# Shaping a nanobody to the surface of a Hint domain

A tryptophan, the only one in the target's sequence, sat on a helix at this binding site, in company with aliphatic side chains, glycines and several charged residues. The target was a Hedgehog/Intein (Hint) domain-containing protein from Paracoccaceae, and the binder was a nanobody. All structures and outcomes here were computed, with each sequence change judged from a predicted interface and nothing measured.

Target sequence: MVTIQLHILGQEIRAMFAHTITLAPPLRRPRARKPDALQGFARDTRIATITGPRPIERIMAGDLVLDTKGQIVELRGIRKATAAIGDLVQLRAGSDEMRPERDLTVGAGQKLGLRDWRSDLIFGKPCLIASRNMVDGQSVRSISATGLLYQLIFDTDVVIVANGLAALVKQSAH

Starting nanobody: DVQLVESGGGLVQPGGSLRLSCAASESIRSFFYMAWYRQGPGEQRELVAVITIGGSTNYADSVKGRFTISRDNAKNMVYLLMSNLRPEDTAVYYCNRDAMDPWGQGTQVTVSS

Structure prediction before any mutation:
Amino acid sequence: MVTIQLHILGQEIRAMFAHTITLAPPLRRPRARKPDALQGFARDTRIATITGPRPIERIMAGDLVLDTKGQIVELRGIRKATAAIGDLVQLRAGSDEMRPERDLTVGAGQKLGLRDWRSDLIFGKPCLIASRNMVDGQSVRSISATGLLYQLIFDTDVVIVANGLAALVKQSAH
Amino acid sequence: DVQLVESGGGLVQPGGSLRLSCAASESIRSFFYMAWYRQGPGEQRELVAVITIGGSTNYADSVKGRFTISRDNAKNMVYLLMSNLRPEDTAVYYCNRDAMDPWGQGTQVTVSS
């Protein structure tokens, strides 16, 4: 019986979705760079800080955020962005390793990671997947609405804990 | 929901040792990390030691070589062995997971000069 093999493949379905979607390349301009899909978190997202979890709308520059290894990283600032329809993904709370501890709404380009001791043991870091590649129409859904996203600014890329999931905060060159 | 109970604090002379214990009500394998923080009088809470879900450790510079964090997954316990204690180590020590609520009452460590 190949149940173990199917379970592993189920955890890797993001690659299958990526390949299935790309049958026809979009119209492209040679000089334009495609912007990355939007990252960021909706209000009421709980960010791990040295003083405990804080709603993202209540943290500010100078606050001390904790990464997935408990290291202190100083927040330099917060940028707000409006997500267009199709740019939002919601993950419903749940007790398994793929679900956050609280409902989480993020930009479709937001990379998230599971609480997975195997990844930490082998690679020293979480395995990260863009939220759009996690959509299953059940516990992870694309949201047909606009919304405000908070984007955290650090000196470097940081993997934080947001609603109990690992979340990569990438810093743009700009 | 998760309960964390610190113990093992007390009054100790400089150069002494203490072992702090943290009992968790749920499996500590479920968290990205377990950590010890401390807060001295009039100070902000600071990270002391961390042990990740995979077993890697890290320490604040002020305690490296003197403190050791460890975990016992079977007992849902985390420990902080503190050696060669100094007066500046005086603080309330807190055990926490992933910096999420709830934070416990902590355990007082007092190093007399």

Numbering runs sequentially along each chain, without an antibody scheme. Each candidate was built from the working design, the best so far, and compared with it.

## The CDR1 aromatics

The first candidate carried Phe32Glu, and computed binding went down sharply. The binder's Phe32 had rested against the target's Thr68, Leu114, Arg115, Val161, Leu165 and Ala166, and with glutamate no reliable pose emerged. Despite the arginine, this patch is mostly nonpolar, so it probably could not repay the cost of stripping water from a carboxylate.

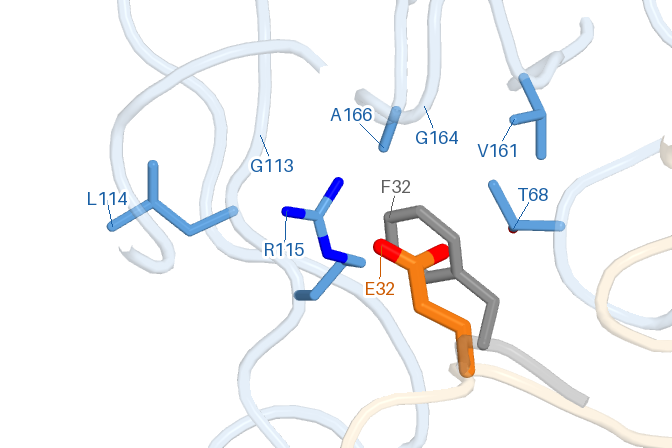
Phe32Glu laid onto the earlier pose near the target's Leu114, Arg115 and Val161, with the old side chain gray, the new one orange and target residues blue. These views use one predicted model apiece and draw its polar contacts as dashes; the text goes by what most predictions agree on, which may be fewer bonds.

Phe32Gly, Ala99Arg and Asp101Phe together were predicted to bind far worse. Glycine removed the CDR1 ring, while the CDR3 substitutions put bulky groups where alanine had met the target's Ala48 and Leu66 and aspartate had met its Pro53. The complex could not be modelled with confidence, and any of the three might have been responsible.

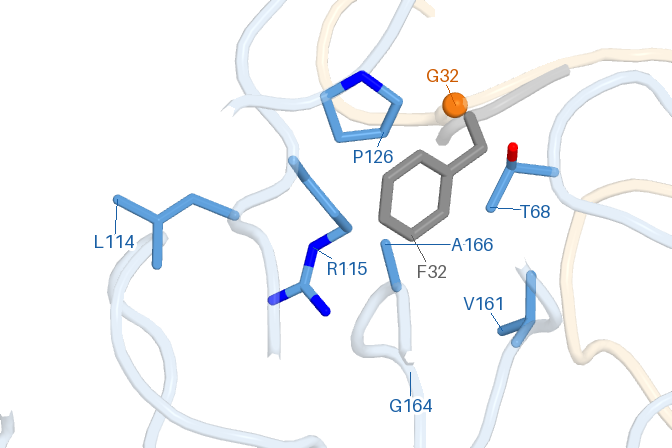
Phe32Gly laid onto the earlier pose, with the target's Thr68, Arg115 and Val161.

A candidate combining Tyr33Arg, Val50Thr and Arg97Ile underperformed badly in silico. The binder's Tyr33 had lain along the target's Thr68, Lys69 and Gly70, with Val50 grazing the latter two, and Arg97 had formed a salt bridge with the target's Glu101. No trustworthy pose remained, and the cost of losing the ring could not be separated from the rest.

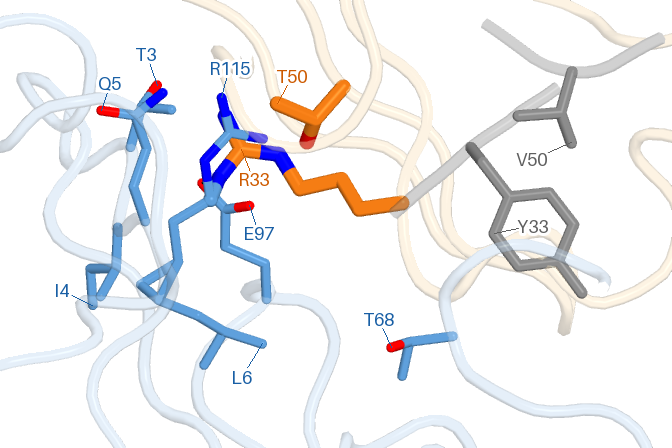
Tyr33Arg and Val50Thr, with target residues including Gln5, Thr68 and Arg115.

Tyr33Gly alone was predicted to be severely damaging. Glycine left no side chain to cover the target's stretch from Thr68 to Gly70, and the placement of the nanobody became uncertain. The ring's packing, or its support of the CDR1 loop, seemed to matter.

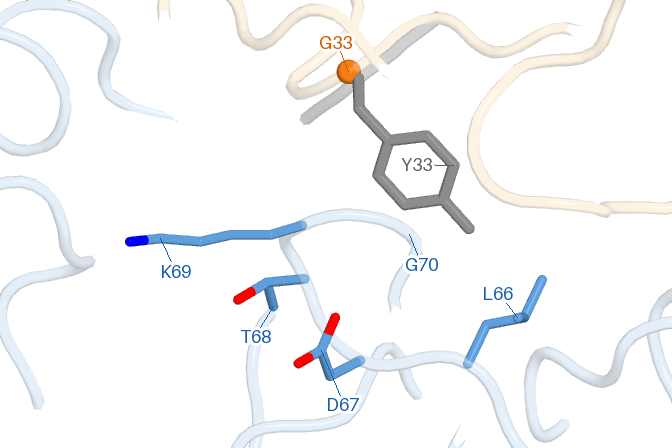
Tyr33Gly laid onto the earlier pose beside the target's Thr68, Lys69 and Gly70.

## Around the target's Ala48 and Leu66

With Ala99Gly, computed binding went up greatly, and this candidate became the working design. The CDR3 alanine had pressed on the target's Ala48 and Leu66, whereas glycine only brushed Ala48, Gly52 and Pro53.

The gains appeared elsewhere. The binder's framework Tyr37 acquired a hydrogen bond to the backbone of the target's Thr49 and packed against Thr51. The binder's Tyr33 left the target's Thr68 and Lys69 for Leu66, and Phe32 lost touch with the target's Leu114. Removing a methyl group may have let the nanobody settle into a better fit.

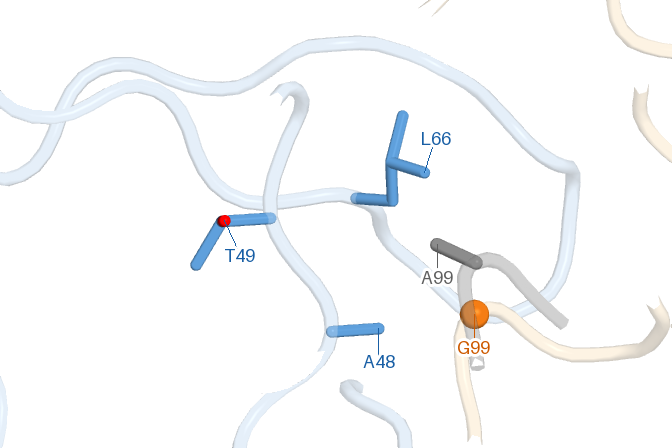
Ala99Gly beside the target's Ala48, Thr49 and Leu66.

Tyr33Phe was predicted to be advantageous and was carried forward. Both rings lay against the target's Leu66 and Gly70, and the binder's Met100 now also reached the target's Pro53. The tyrosine hydroxyl had no evident hydrogen-bond partner on the target, so a purely nonpolar ring plausibly suited the spot better.

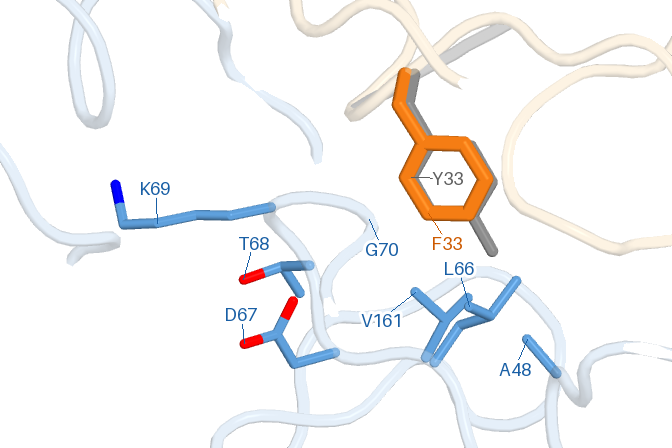
Tyr33Phe with the target's Leu66, Gly70 and Val161.

Phe33Tyr, Gly54Thr and Asp98Pro came next, and the candidate was predicted to bind much worse. The restored tyrosine kept the same partners, and position 54 in CDR2 had no stable contact either way. Proline relieved a like-charge approach to the target's Glu101 and touched its Val161, and the binder's Asp101 gained a salt bridge with the target's Arg46. However, the binder's Met100 lost the target's Ile47 and Ala48. Proline may have distorted CDR3, though the returning hydroxyl or the threonine could have contributed.

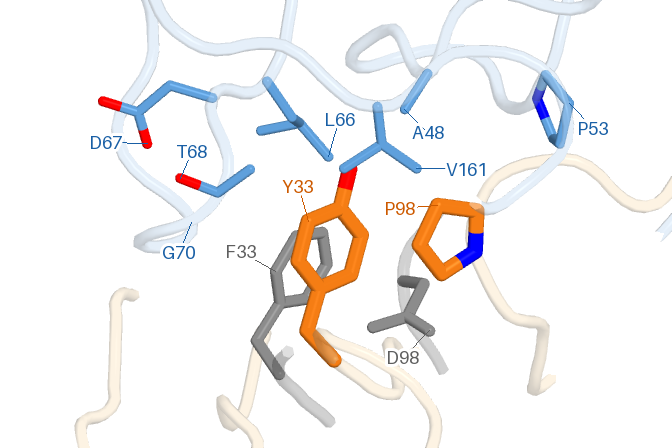
Phe33Tyr and Asp98Pro, with the target's Ala48, Leu66, Gly70 and Val161.

Computed binding fell steeply with Ser30Gly, Arg97Tyr and Gly99Ser. Position 30 in CDR1 had only marginal contacts before and after, and tyrosine gave up the salt bridge to the target's Glu101. Ser99 hydrogen-bonded to the backbone of the target's Ala48 and packed there and on Pro53. Yet the binder's Met100 again lost the target's Ile47 and Ala48, and Phe33 lost the target's Gly70. This fitted the idea that even a small side chain at 99 crowds the interface, although serine was not tested alone.

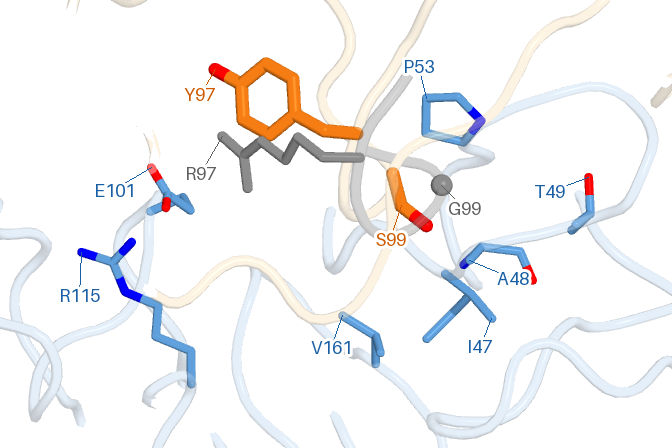
Gly99Ser and Arg97Tyr, with the target's Ala48, Pro53, Glu101 and Arg115.

## Near the target's Glu101 and Trp117

Val50Ile, Arg97Ile and Asp101Asn were predicted to be tolerated, with essentially no change, so the working design stood. The larger CDR2 side chain added the target's Leu66 to its contact with Gly70, while position 101 in CDR3 stayed peripheral. Ile97 lost the salt bridge to the target's Glu101 but also ended a like-charge approach to its Arg115, and the binder's Asp98 no longer sat close to Glu101. Gains and losses may have cancelled, and the bridge appeared dispensable in this combination.

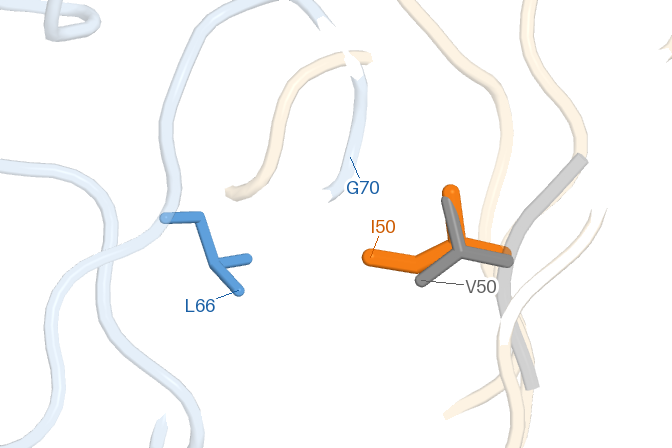
Val50Ile next to the target's Leu66 and Gly70.

The combination of Ser30Met, Asn58Ser and Gly99Glu was predicted to be highly damaging. The binder's Ser30 had skimmed the target's Arg115 and Trp117, and Asn58 in CDR2 had hydrogen-bonded to the backbone of the target's Gly70. Serine might have been too short for that bond, and glutamate brought bulk and charge where glycine had done best. Without a dependable pose, these remained guesses.

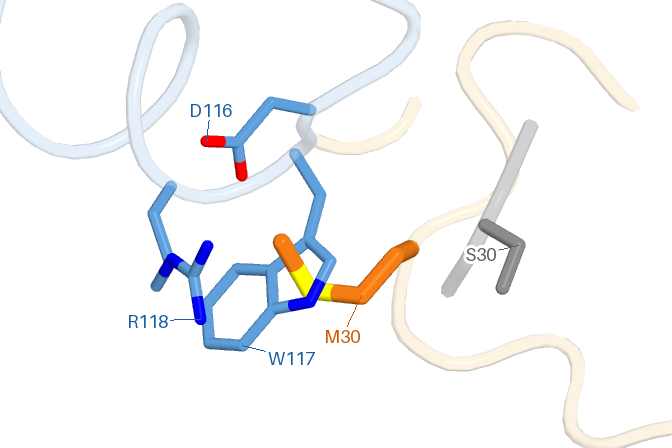
Ser30Met laid onto the earlier pose near the target's Asp116, Trp117 and Arg118.

Arg29Ser left computed binding about level and was not kept. The CDR1 arginine had packed against the target's Trp117, while serine made only a glancing contact with the target's Arg118. Arginine often pairs well with an indole ring, but here the pairing apparently added little.

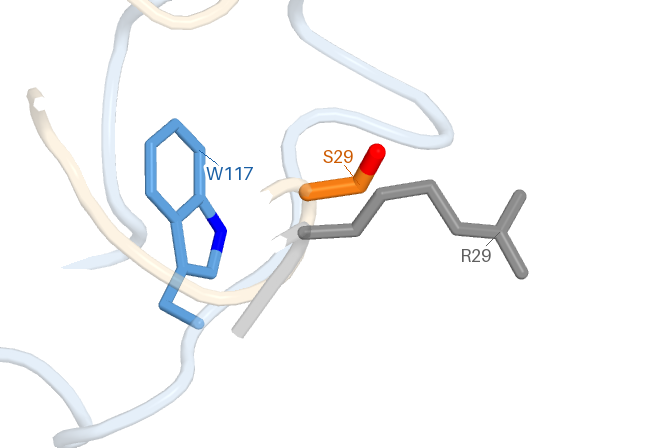
Arg29Ser beside the target's Trp117.

Arg29Leu underperformed in silico by a wide margin. Leucine made no lasting contact with the target, but serine had also given up the packing on Trp117 without penalty, so the contacts did not explain the drop. An exposed hydrophobic side chain may have changed how CDR1 folded.

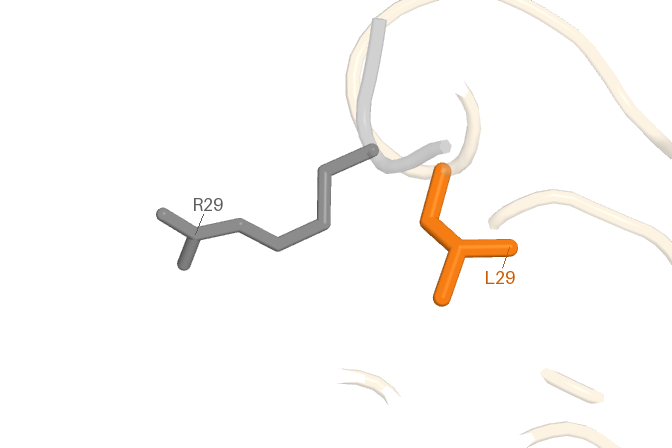
Arg29Leu with the old binder laid onto the new pose and no target residue close enough to draw.

Arg29Leu combined with Asp98Tyr and Asp101His was predicted to bind far worse than the working design. The CDR3 substitutions replaced one aspartate near the target's Glu101 and another that skimmed its Arg46, Pro53 and Glu101. No credible pose resulted. Since leucine had been costly alone, little could be concluded about the other two.

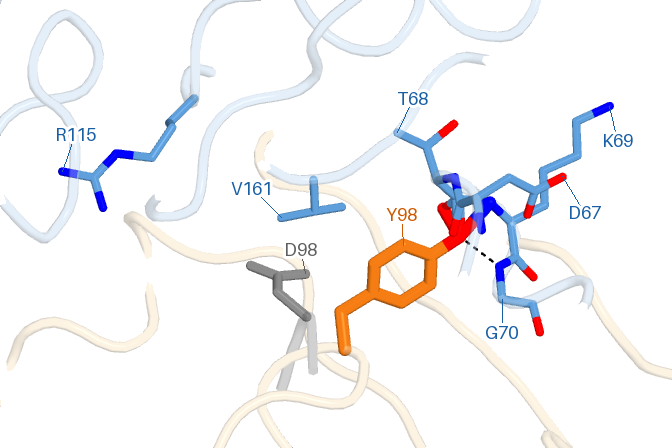
Asp98Tyr with the target's Thr68, Arg115 and Val161.

Arg29Ser, Ser30Asn and Arg97Lys together outperformed the working design in silico and replaced it. The binder's Ser29 only grazed the target's Trp117, while Asn30 made a backbone hydrogen bond with the target's Arg115. Lys97 kept the salt bridge to the target's Glu101 without arginine's like-charge approach to Arg115. Arg29Ser had been neutral alone, which pointed toward the other two substitutions, but neither was isolated.

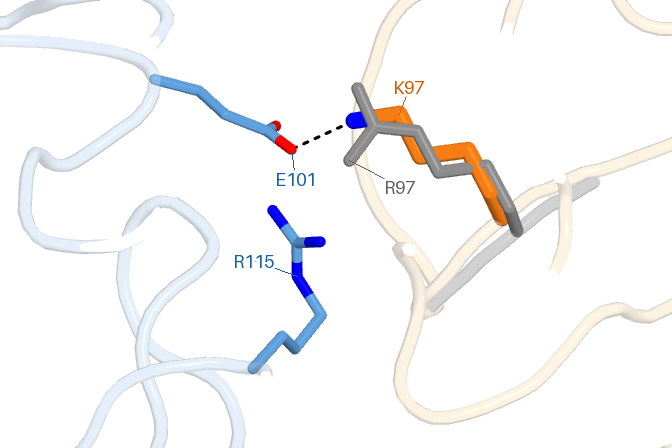
Arg97Lys with the target's Glu101 and Arg115.

## The nonpolar contacts of CDR1 and CDR3

With Phe31Glu, Phe32Thr and Phe33Leu, computed binding dropped heavily. The binder's Phe31 had packed on the target's Arg115, whereas glutamate ended up near the like-charged Glu101. Thr32 reached only the target's Thr68 and Val161, leaving Arg115, Pro126, Leu165 and Ala166. Leu33 held the target's Leu66 but traded Gly70 for Val161. The binder's Met100 also lost the target's Ile47, Ala48 and Pro53, suggesting that the rings collectively helped position the rest of the interface.

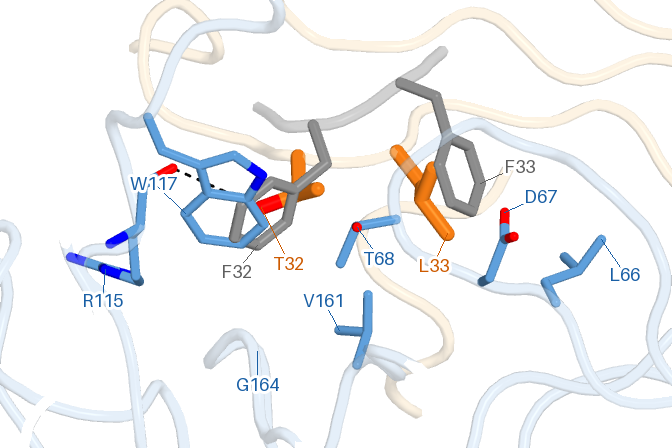
Phe32Thr and Phe33Leu, with the target's Leu66, Thr68, Arg115 and Val161.

Met100Glu was predicted to be very damaging. The CDR3 methionine had nestled among the target's Arg46, Ile47, Ala48, Pro53, Val161, Asn163 and Gly164, and the variant had no well-defined pose. A flexible nonpolar side chain probably suited this hollow, and the nearby arginine seemed insufficient to offset burying an acid.

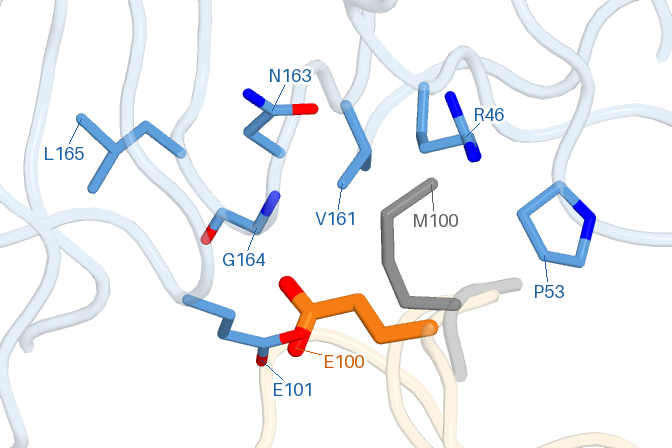
Met100Glu laid onto the earlier pose among the target's Arg46, Pro53, Val161 and Asn163.

## The whole interface

The best design overall carried Arg29Ser, Ser30Asn, Tyr33Phe, Arg97Lys and Ala99Gly. It had a confidently modelled interface and was predicted to bind far better than the starting nanobody.

Final nanobody: DVQLVESGGGLVQPGGSLRLSCAASESISNFFFMAWYRQGPGEQRELVAVITIGGSTNYADSVKGRFTISRDNAKNMVYLLMSNLRPEDTAVYYCNKDGMDPWGQGTQVTVSS

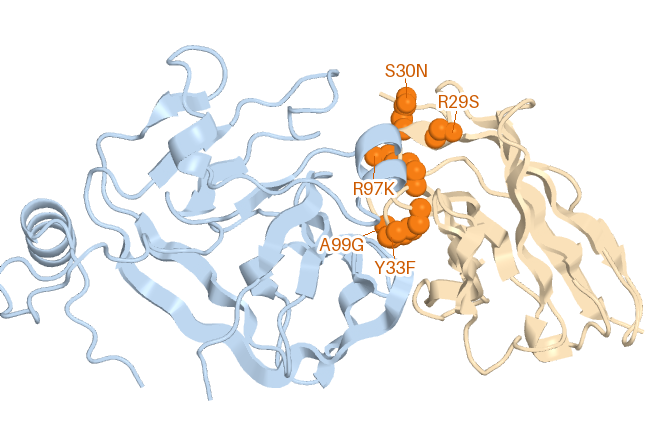
The final complex, with the target pale blue, the binder pale orange and side chains that differ from the start as orange spheres.

The predictions favored a binder that covered the target's nonpolar patches: phenylalanine at 32 against Thr68, Arg115, Pro126, Leu165 and Ala166, phenylalanine at 33 over Leu66 and Gly70, and methionine at 100 in the hollow by Ile47, Ala48 and Val161. They favored glycine at 99, apparently to let the binder's Tyr37 reach the target's Thr49 backbone. The binder's Leu47 and Asn58 added hydrogen bonds to the backbone of the target's Ile50 and Gly70, though neither was tested alone.

Around that core, the predictions favored the pairing of Asn30 and Lys97 near the target's Arg115 and Glu101, and accepted serine or arginine at 29. They argued against glutamate at 32 or 100, removing the ring at 33, leucine at 29 and, with less certainty, any side chain at 99.